Designing an antibody Fv against acyl carrier protein

The target is acyl carrier protein, a small acidic protein that carries growing acyl chains during fatty acid synthesis. The site is a mostly helical surface where a hydrophobic patch lies among aspartates and glutamates.

Target sequence: MLDKVKEIIVEQLGVDADQIKPESNFVDDLGADSLDTVELIMSFEEEFGVEIPDTEAEKIKTVQDVINYIEANKK

Starting Fv: VH: QVQLQQSGPELVRPGVSVKISCKGSGYDFKFIFIHWVKQSHAKSLEWIGVFFLLYSYRNYNQKFKGRATMTVDKSSSTAYMELARLTSEDSAIYYCARIEIIRETLKTSYYWGQGTSVTVSS VL: DIVLTQSPASLAVSLGQRATISCRASESVIKGRRQRLNWFQQKPGQPPKLLISAYQPYISGVPARFIGSGSGTDFSLNIHPVEEDDTAMYFCQQIKKLPYTFGGGTKLEIK

Folding the sequences together gives this model.
């Protein structure tokens, strides 16, 4: 799971895979801007087959946050 | 259609603060970014900062950090920018600009307020 | 900070001809798969208006005669054919990294 999440982040943000850690904040640490944040959420939904409503999206700030959400909502 | 209505002109003395309002709509939708931009006499544009509603996240241009404060009242769909310790160099037109993103299509919309003139007289 | 240098500072173009405005960035404005550069038009007494978006190929209400091109560090806004209504200031803006920055502007006048 972490490897696939990292792959999506690398593709969207152009950062090195080695820079990405569970505690990494998308905005503060990985340089995501406004559109990046939206595209990342949608890419995670598509890849892992989950829905991430806006109310849940606002809680997802780090790599670990998205992993936790996917684990809790994956079928 | 979103319309941004900014507060009226300010004529102030050096050393005081001004607080500019930017009234919009639909802050229930959280993929909204409110930017603040300064336009000086030479027509040059300078980015002050952004407020991202999804995270209540603020980022300021280093030039304005410590003097500019951006806030949002979600219930009235109004954004505010307060600029402290004004000097004559702060005389300018200040704009709010709203970027909103529709998740399903990634369509972005860009709206500008009419501008708020701030004049700092000595 | 990414510095954007526009040229020329002003330009006078005959009605119906082509206007070309240049924007050069101090570093590449590519992030992921997008060129993170916008173009704005500002008519006298009005706020800026988005003409060319980093995120979308078409902006509603913007005539097709406004065409953005370029990549990396070198960008152009082309206006062809130029019309009377095009008298304005034109600004490029990078949104690759904070702080976002604008070019110094180019004044277009119609002869």

Numbering runs sequentially along each chain and follows no antibody scheme. The target's patch includes L35, V38, I41 and M42, and the nearby acids include D33, D36, E39, E45, D54 and E58. All structures here are modelled, and all binding effects are computed from them rather than measured. Each variant is made from, and compared with, the best design so far, called the parent.

1. In which direction does heavy-chain R103->I + light-chain R36->K shift affinity? Downward; predicted affinity drops sharply. In the parent, heavy-chain R103 rests on target V38, forms salt bridges with E45 and D54, and hydrogen-bonds to the I52 backbone. Light-chain R36 pairs with target D33 and D36. Isoleucine cannot make those polar contacts, while lysine keeps the charge in a different shape. The variant has no reliable pose, so any explanation is an inference.

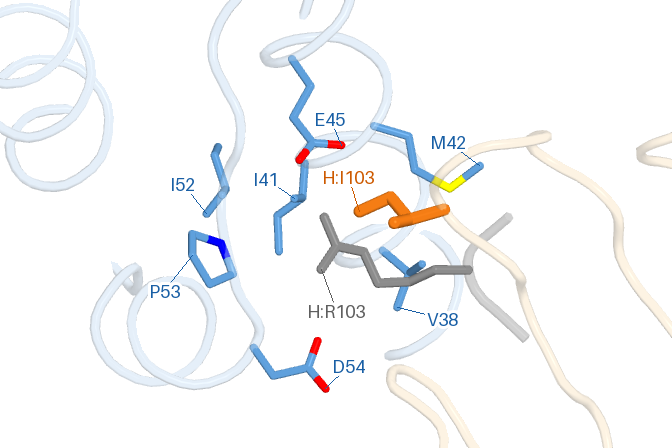
Heavy-chain R103->I is shown near target V38, E45 and D54, with the old side chain gray, the new one orange and target residues blue. Each close-up shows one of several predicted models, with close polar atoms joined by dashes; some don't hold up in repeat predictions, and the text doesn't count them.

2. Might heavy-chain R103->L + heavy-chain L106->I bind the target more poorly? Yes, poorer binding is expected. Leucine gives up the charge that pairs with target E45 and D54. Isoleucine reshapes a side chain that fits against target L35, V38, E39 and M42. Either swap could be costly, and the modelled complex is too uncertain to separate them.

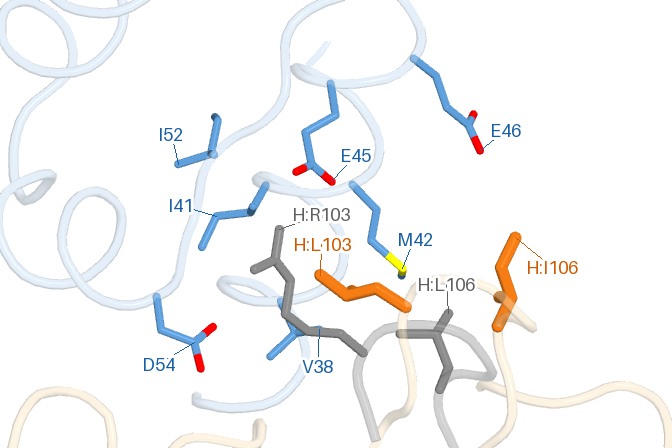
Heavy-chain R103->L + heavy-chain L106->I is shown with target V38, M42, E45 and D54.

3. Does heavy-chain R103->W + light-chain R34->M weaken or strengthen binding? It weakens predicted binding. The parent's light-chain R34 lies against target L35 and pairs with E39. Both replacements offer hydrophobic surface, but neither can form a salt bridge. Losing two positive charges beside an acidic target is a plausible cause, though the new contacts cannot be placed.

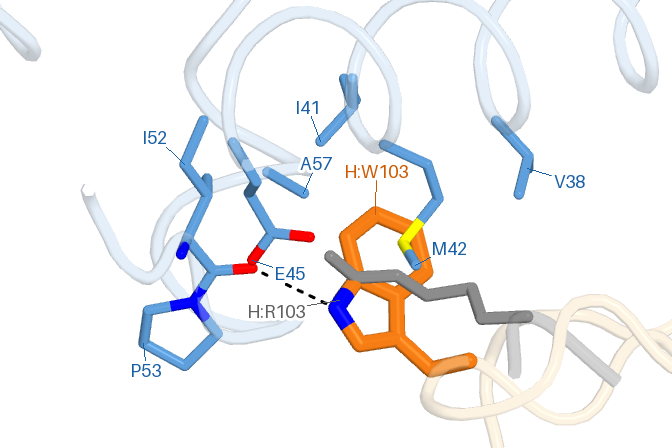
Heavy-chain R103->W is shown beside target V38, M42, E45 and I52.

4. How does heavy-chain R103->V + light-chain R33->N bind compared with the parent? It is predicted to bind far more weakly. Light-chain R33 hydrogen-bonds to target Q12 and forms a salt bridge with E39. Two long, charged side chains become short, neutral ones, which probably leaves target acids without partners. No dependable pose emerges to confirm this.

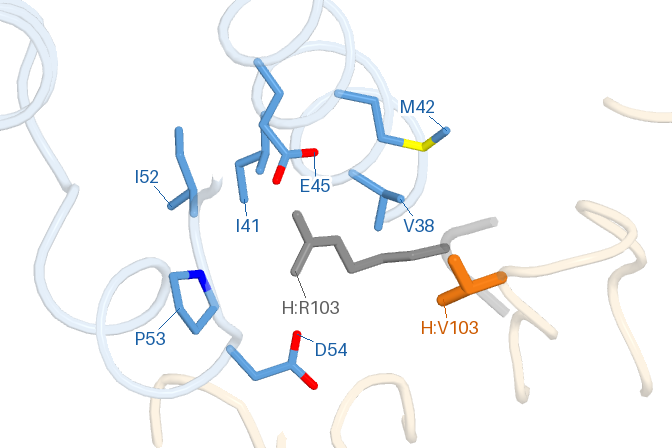
Heavy-chain R103->V is laid onto the parent's pose, near target V38, E45 and D54.

5. Which way does heavy-chain F31->L + light-chain G32->R move affinity? Downward; computed affinity falls. Heavy-chain F31 covers target V38, I41 and D54, while light-chain G32 only grazes the target from E11 to G14. Leucine may cover less of the patch, and arginine may crowd the loop despite its suitable charge. How this variant sits remains unresolved.

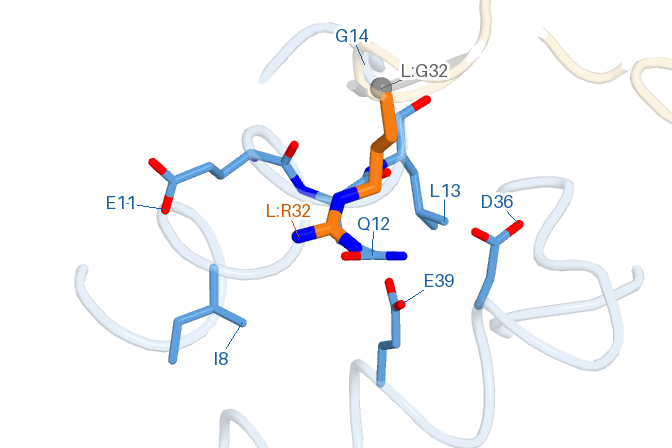
Light-chain G32->R is laid onto the parent's pose, near target E11, Q12, L13 and G14.

6. Should heavy-chain Y55->V + light-chain Y100->L be expected to bind more poorly? No; predicted binding is similar, and the parent stays. Heavy-chain Y55 touches target T37, E58 and K61 and hydrogen-bonds to the I60 backbone. Valine retains only the E58 and K61 contacts, which may be enough here. The light-chain swap gives up just a faint contact with target D33.

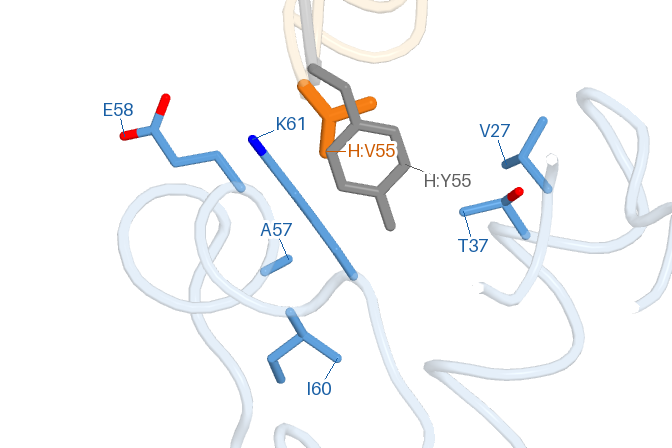
Heavy-chain Y55->V is shown with target T37, E58, I60 and K61.

7. Does light-chain G32->D + light-chain R33->H strengthen or weaken binding? It greatly weakens predicted binding. Aspartate brings a negative charge near target E11, and the mostly neutral histidine replaces an arginine paired with target E39. Repulsion and a lost salt bridge could both contribute, although the variant cannot be positioned with confidence.

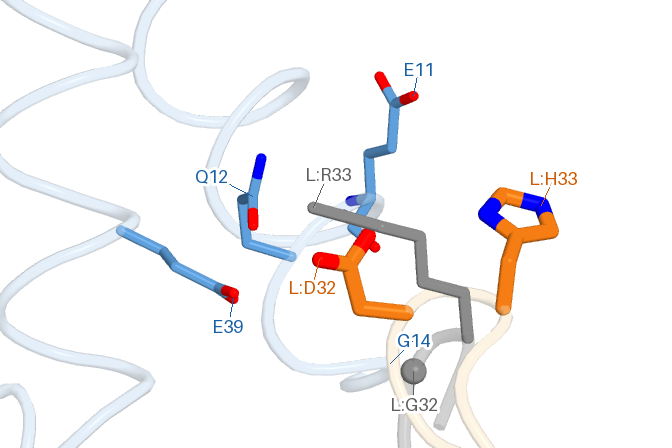
Light-chain G32->D + light-chain R33->H is shown with target E11, Q12, G14 and E39.

8. How does heavy-chain Y57->K + light-chain K31->Y compare with the parent? It is expected to bind more weakly. In the parent, heavy-chain Y57 leans on target V27, while light-chain K31 pairs with target D36 and hydrogen-bonds to the target's G31 backbone. The new pose is uncertain, but net charge is unchanged, which suggests that the placement of charges and rings matters.

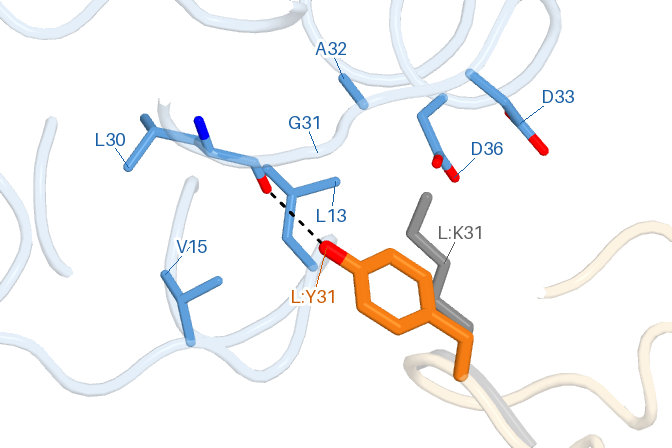
Light-chain K31->Y is shown near target L13, G31 and D36.

9. In which direction does light-chain R36->G + light-chain Y55->K shift affinity? Downward; affinity is predicted to drop. Glycine removes the side chain bridging target D33 and D36, and lysine puts a charge where a ring meets target L35. Both seem poor matches for those neighbors, though there is no trustworthy pose to check.

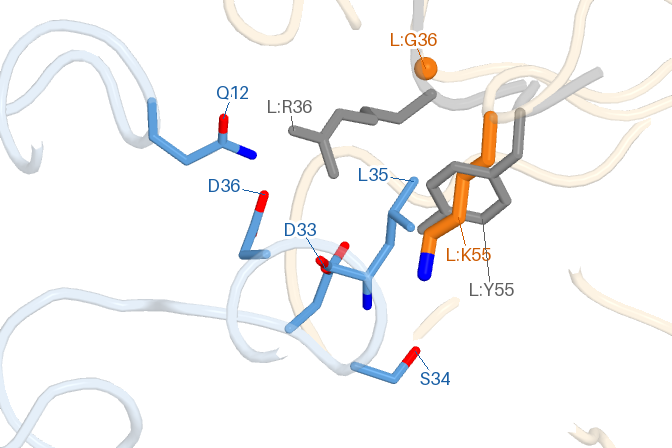
Light-chain R36->G + light-chain Y55->K is laid onto the parent's pose, near target D33, L35 and D36.

10. Might heavy-chain F33->E + light-chain P57->L bind more poorly? No; it is predicted to bind far better, and it becomes the parent. Phenylalanine simply rests against target S34, whereas glutamate also hydrogen-bonds to that serine's side chain and backbone. These bonds may outweigh the like charge of nearby target D33. Light-chain position 57 makes no lasting target contact before or after, so glutamate is the likelier contributor, but neither swap is tested alone. Elsewhere, heavy-chain Y55 gains target V27, light-chain R33 gains a salt bridge with target E11, and the heavy chain loses packing against target T37 and A57.

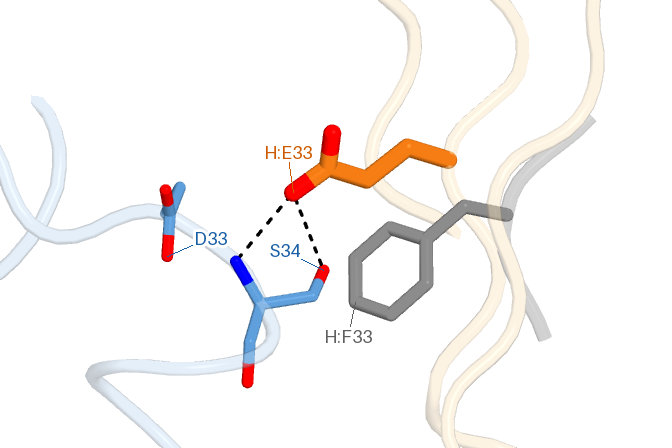
Heavy-chain F33->E is shown beside target D33 and S34.

11. Does heavy-chain Y55->N + light-chain R33->K weaken or strengthen binding? Neither; predicted binding is about steady, and the parent stays. Asparagine merely brushes target V27, giving up the tyrosine's packing on V27, E58, I60 and K61 and its bond to the I60 backbone. Lysine preserves the salt bridge with target E11. The contacts do not explain why so much is lost at no evident cost.

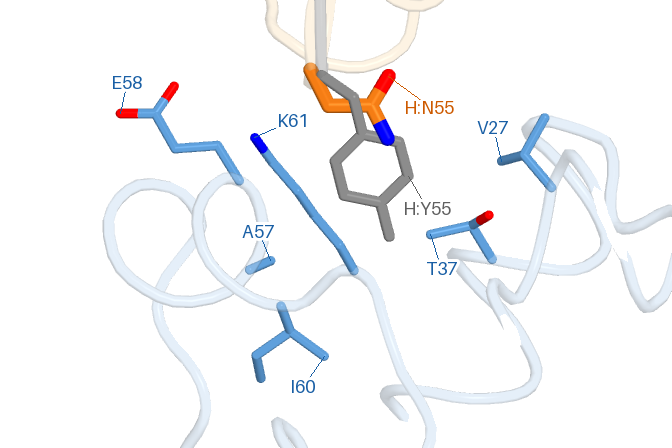
Heavy-chain Y55->N is shown with target V27, E58, I60 and K61.

12. How does heavy-chain I101->N + light-chain Y55->V bind relative to the parent? It is predicted to bind more weakly. Heavy-chain I101 spans target S34, L35 and V38; asparagine gains a hydrogen bond to S34 but loses V38. On the light chain, valine still meets target L35 but lacks the tyrosine's hydrogen bond to D33. The new polar contact apparently does not repay these losses. Heavy-chain E104 also comes near the like-charged target D54, and heavy-chain Y55 loses its packing against target E58.

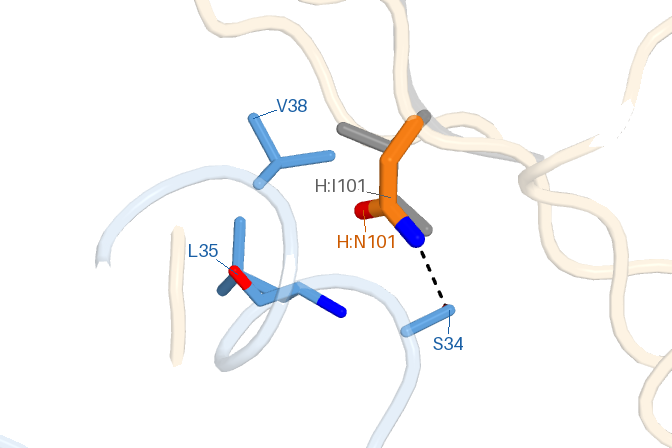
Heavy-chain I101->N is shown with target S34, L35 and V38.

13. Which way does heavy-chain L54->F + light-chain K31->D move affinity? Downward; computed affinity drops. Phenylalanine keeps contact with target E58 and adds A57. Aspartate still touches target L13 but loses the lysine's salt bridge with D36 and its bond to the target's G31 backbone. Reversing the charge beside an acid probably costs more than the added packing returns.

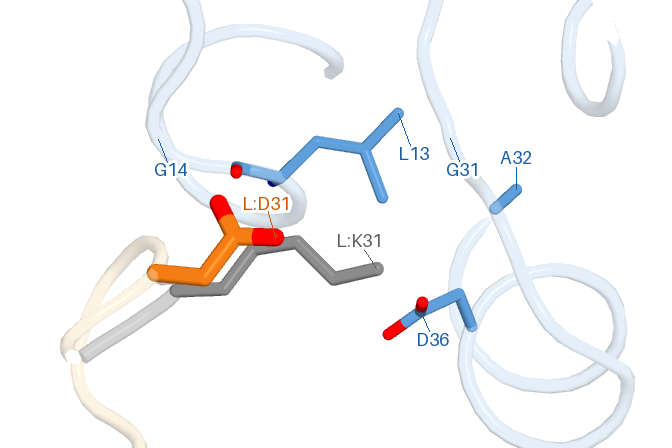
Light-chain K31->D is shown near target L13, G31 and D36.

14. Should heavy-chain F52->I + light-chain R33->K be expected to bind more poorly? No; better binding is predicted, and this variant becomes the parent. Phenylalanine lies against target V27 and D33, while isoleucine only skims V27 and S34. Lysine keeps the pairing with target E11. Heavy-chain E33 is no longer close to target D33, and heavy-chain F31 gains packing against target D54. The smaller side chain may let the interface settle with less repulsion, but the lysine may also contribute.

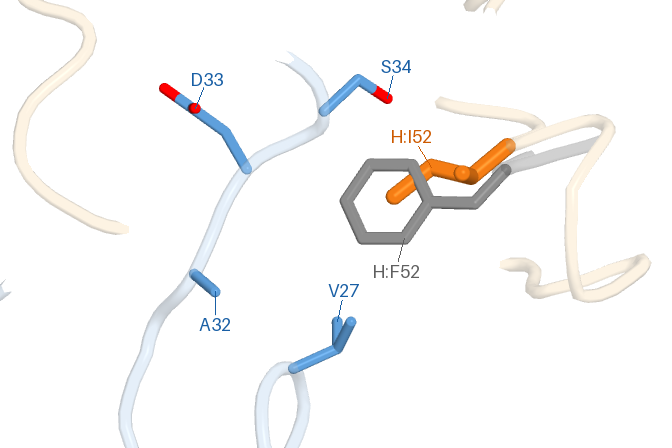
Heavy-chain F52->I is shown with target V27, D33 and S34.

15. Does heavy-chain Y55->N + heavy-chain I101->V strengthen or weaken binding? It weakens predicted binding. Valine reaches the same target residues as isoleucine: S34, L35 and V38. Asparagine again loses the ring's broad packing and the bond to the target's I60 backbone. That loss is the more visible explanation, though the smaller valine could matter too.

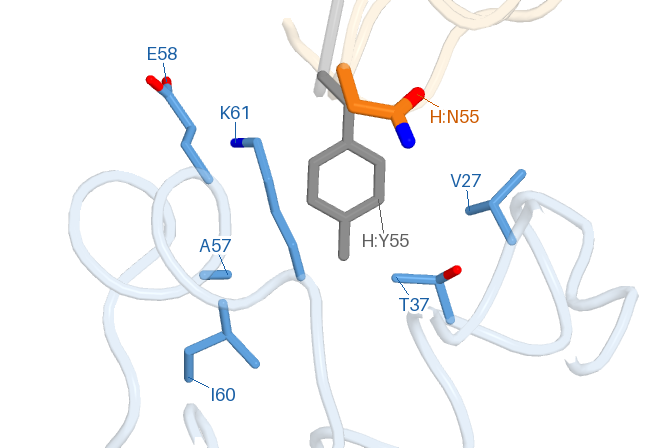
Heavy-chain Y55->N is shown near target V27, E58, I60 and K61.

16. How does heavy-chain Y55->N + light-chain Q56->N compare with the parent? It is expected to bind more weakly. Light-chain position 56 has no stable target contact in either form, and the heavy-chain asparagine only grazes target V27 and K61. This points to the missing tyrosine. In variant 11, light-chain R33->K may have offset the same loss, whereas this parent already carries that lysine.

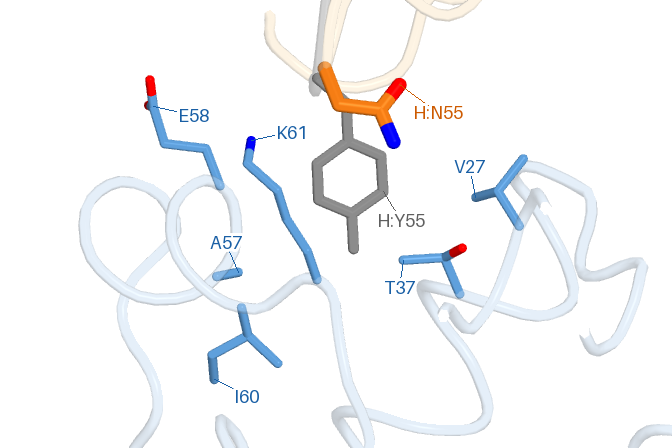
Heavy-chain Y55->N is shown beside target V27, T37, I60 and K61.

17. In which direction does heavy-chain I32->M + heavy-chain T108->I shift affinity? Downward; predicted affinity falls steeply. Heavy-chain position 108 goes from a faint touch to packing against target L35, and position 32 has no regular target contact either way. However, neighboring heavy-chain F31 leaves target V38, I41 and D54 for E58, while heavy-chain R103 picks up target I41 and M42. The swaps may act indirectly, by displacing that phenylalanine from the hydrophobic patch.

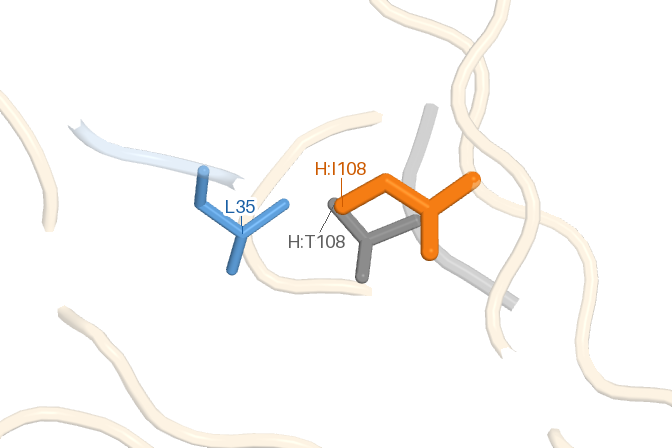
Heavy-chain T108->I is shown beside target L35.

18. Might heavy-chain Y55->F + heavy-chain L106->N bind more poorly? Yes, poorer binding is expected. Phenylalanine keeps broad packing but lacks the hydroxyl, and the bond to the target's I60 backbone disappears. Asparagine trades the leucine's packing against target V38, E39 and M42 for a hydrogen bond to E39. Either loss could account for the decline.

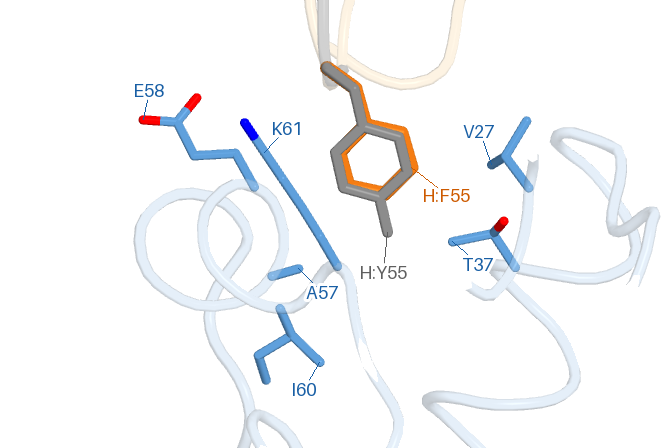
Heavy-chain Y55->F is shown with target V27, T37, E58, I60 and K61.

The best design overall is variant 14, which is predicted to bind far better than the start and has a confidently modelled interface. It carries heavy-chain F33->E + heavy-chain F52->I + light-chain R33->K + light-chain P57->L.

Final Fv: VH: QVQLQQSGPELVRPGVSVKISCKGSGYDFKFIEIHWVKQSHAKSLEWIGVFILLYSYRNYNQKFKGRATMTVDKSSSTAYMELARLTSEDSAIYYCARIEIIRETLKTSYYWGQGTSVTVSS VL: DIVLTQSPASLAVSLGQRATISCRASESVIKGKRQRLNWFQQKPGQPPKLLISAYQLYISGVPARFIGSGSGTDFSLNIHPVEEDDTAMYFCQQIKKLPYTFGGGTKLEIK

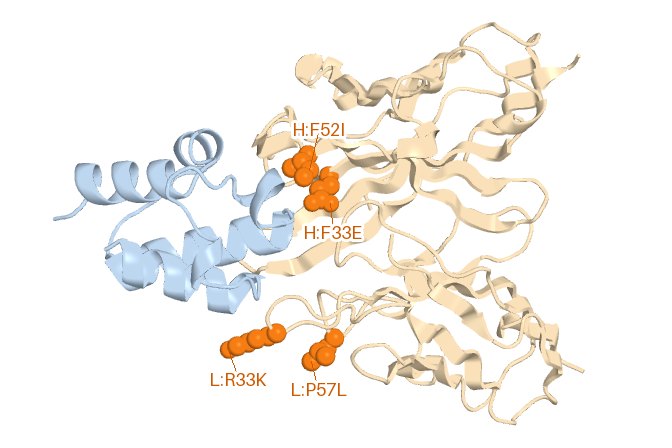
The whole final complex is shown with the target pale blue, the binder pale orange and the side chains that differ from the start as orange spheres.

The predictions favor a binder that covers the hydrophobic patch and sets positive charges against the surrounding acids, although paired swaps leave each position's share uncertain. Heavy-chain F31, I101 and L106 supply nonpolar side chains around target V38, and light-chain Y55 covers target L35. Heavy-chain R103 reaches target E45 and D54, and heavy-chain K30 meets target E58. Light-chain K31, K33, R34 and R36 together pair with target E11, D33, D36 and E39.

Beside target S34, the favored arrangement is a hydrogen-bonding glutamate at heavy-chain position 33, with isoleucine replacing the ring at position 52. Tyrosine remains the safest choice at heavy-chain position 55, though some variants tolerate its loss. The predictions argue against removing the salt bridges, adding acids at light-chain positions 31 and 32, putting polar side chains on the patch, or disturbing the loop that holds heavy-chain F31 in place.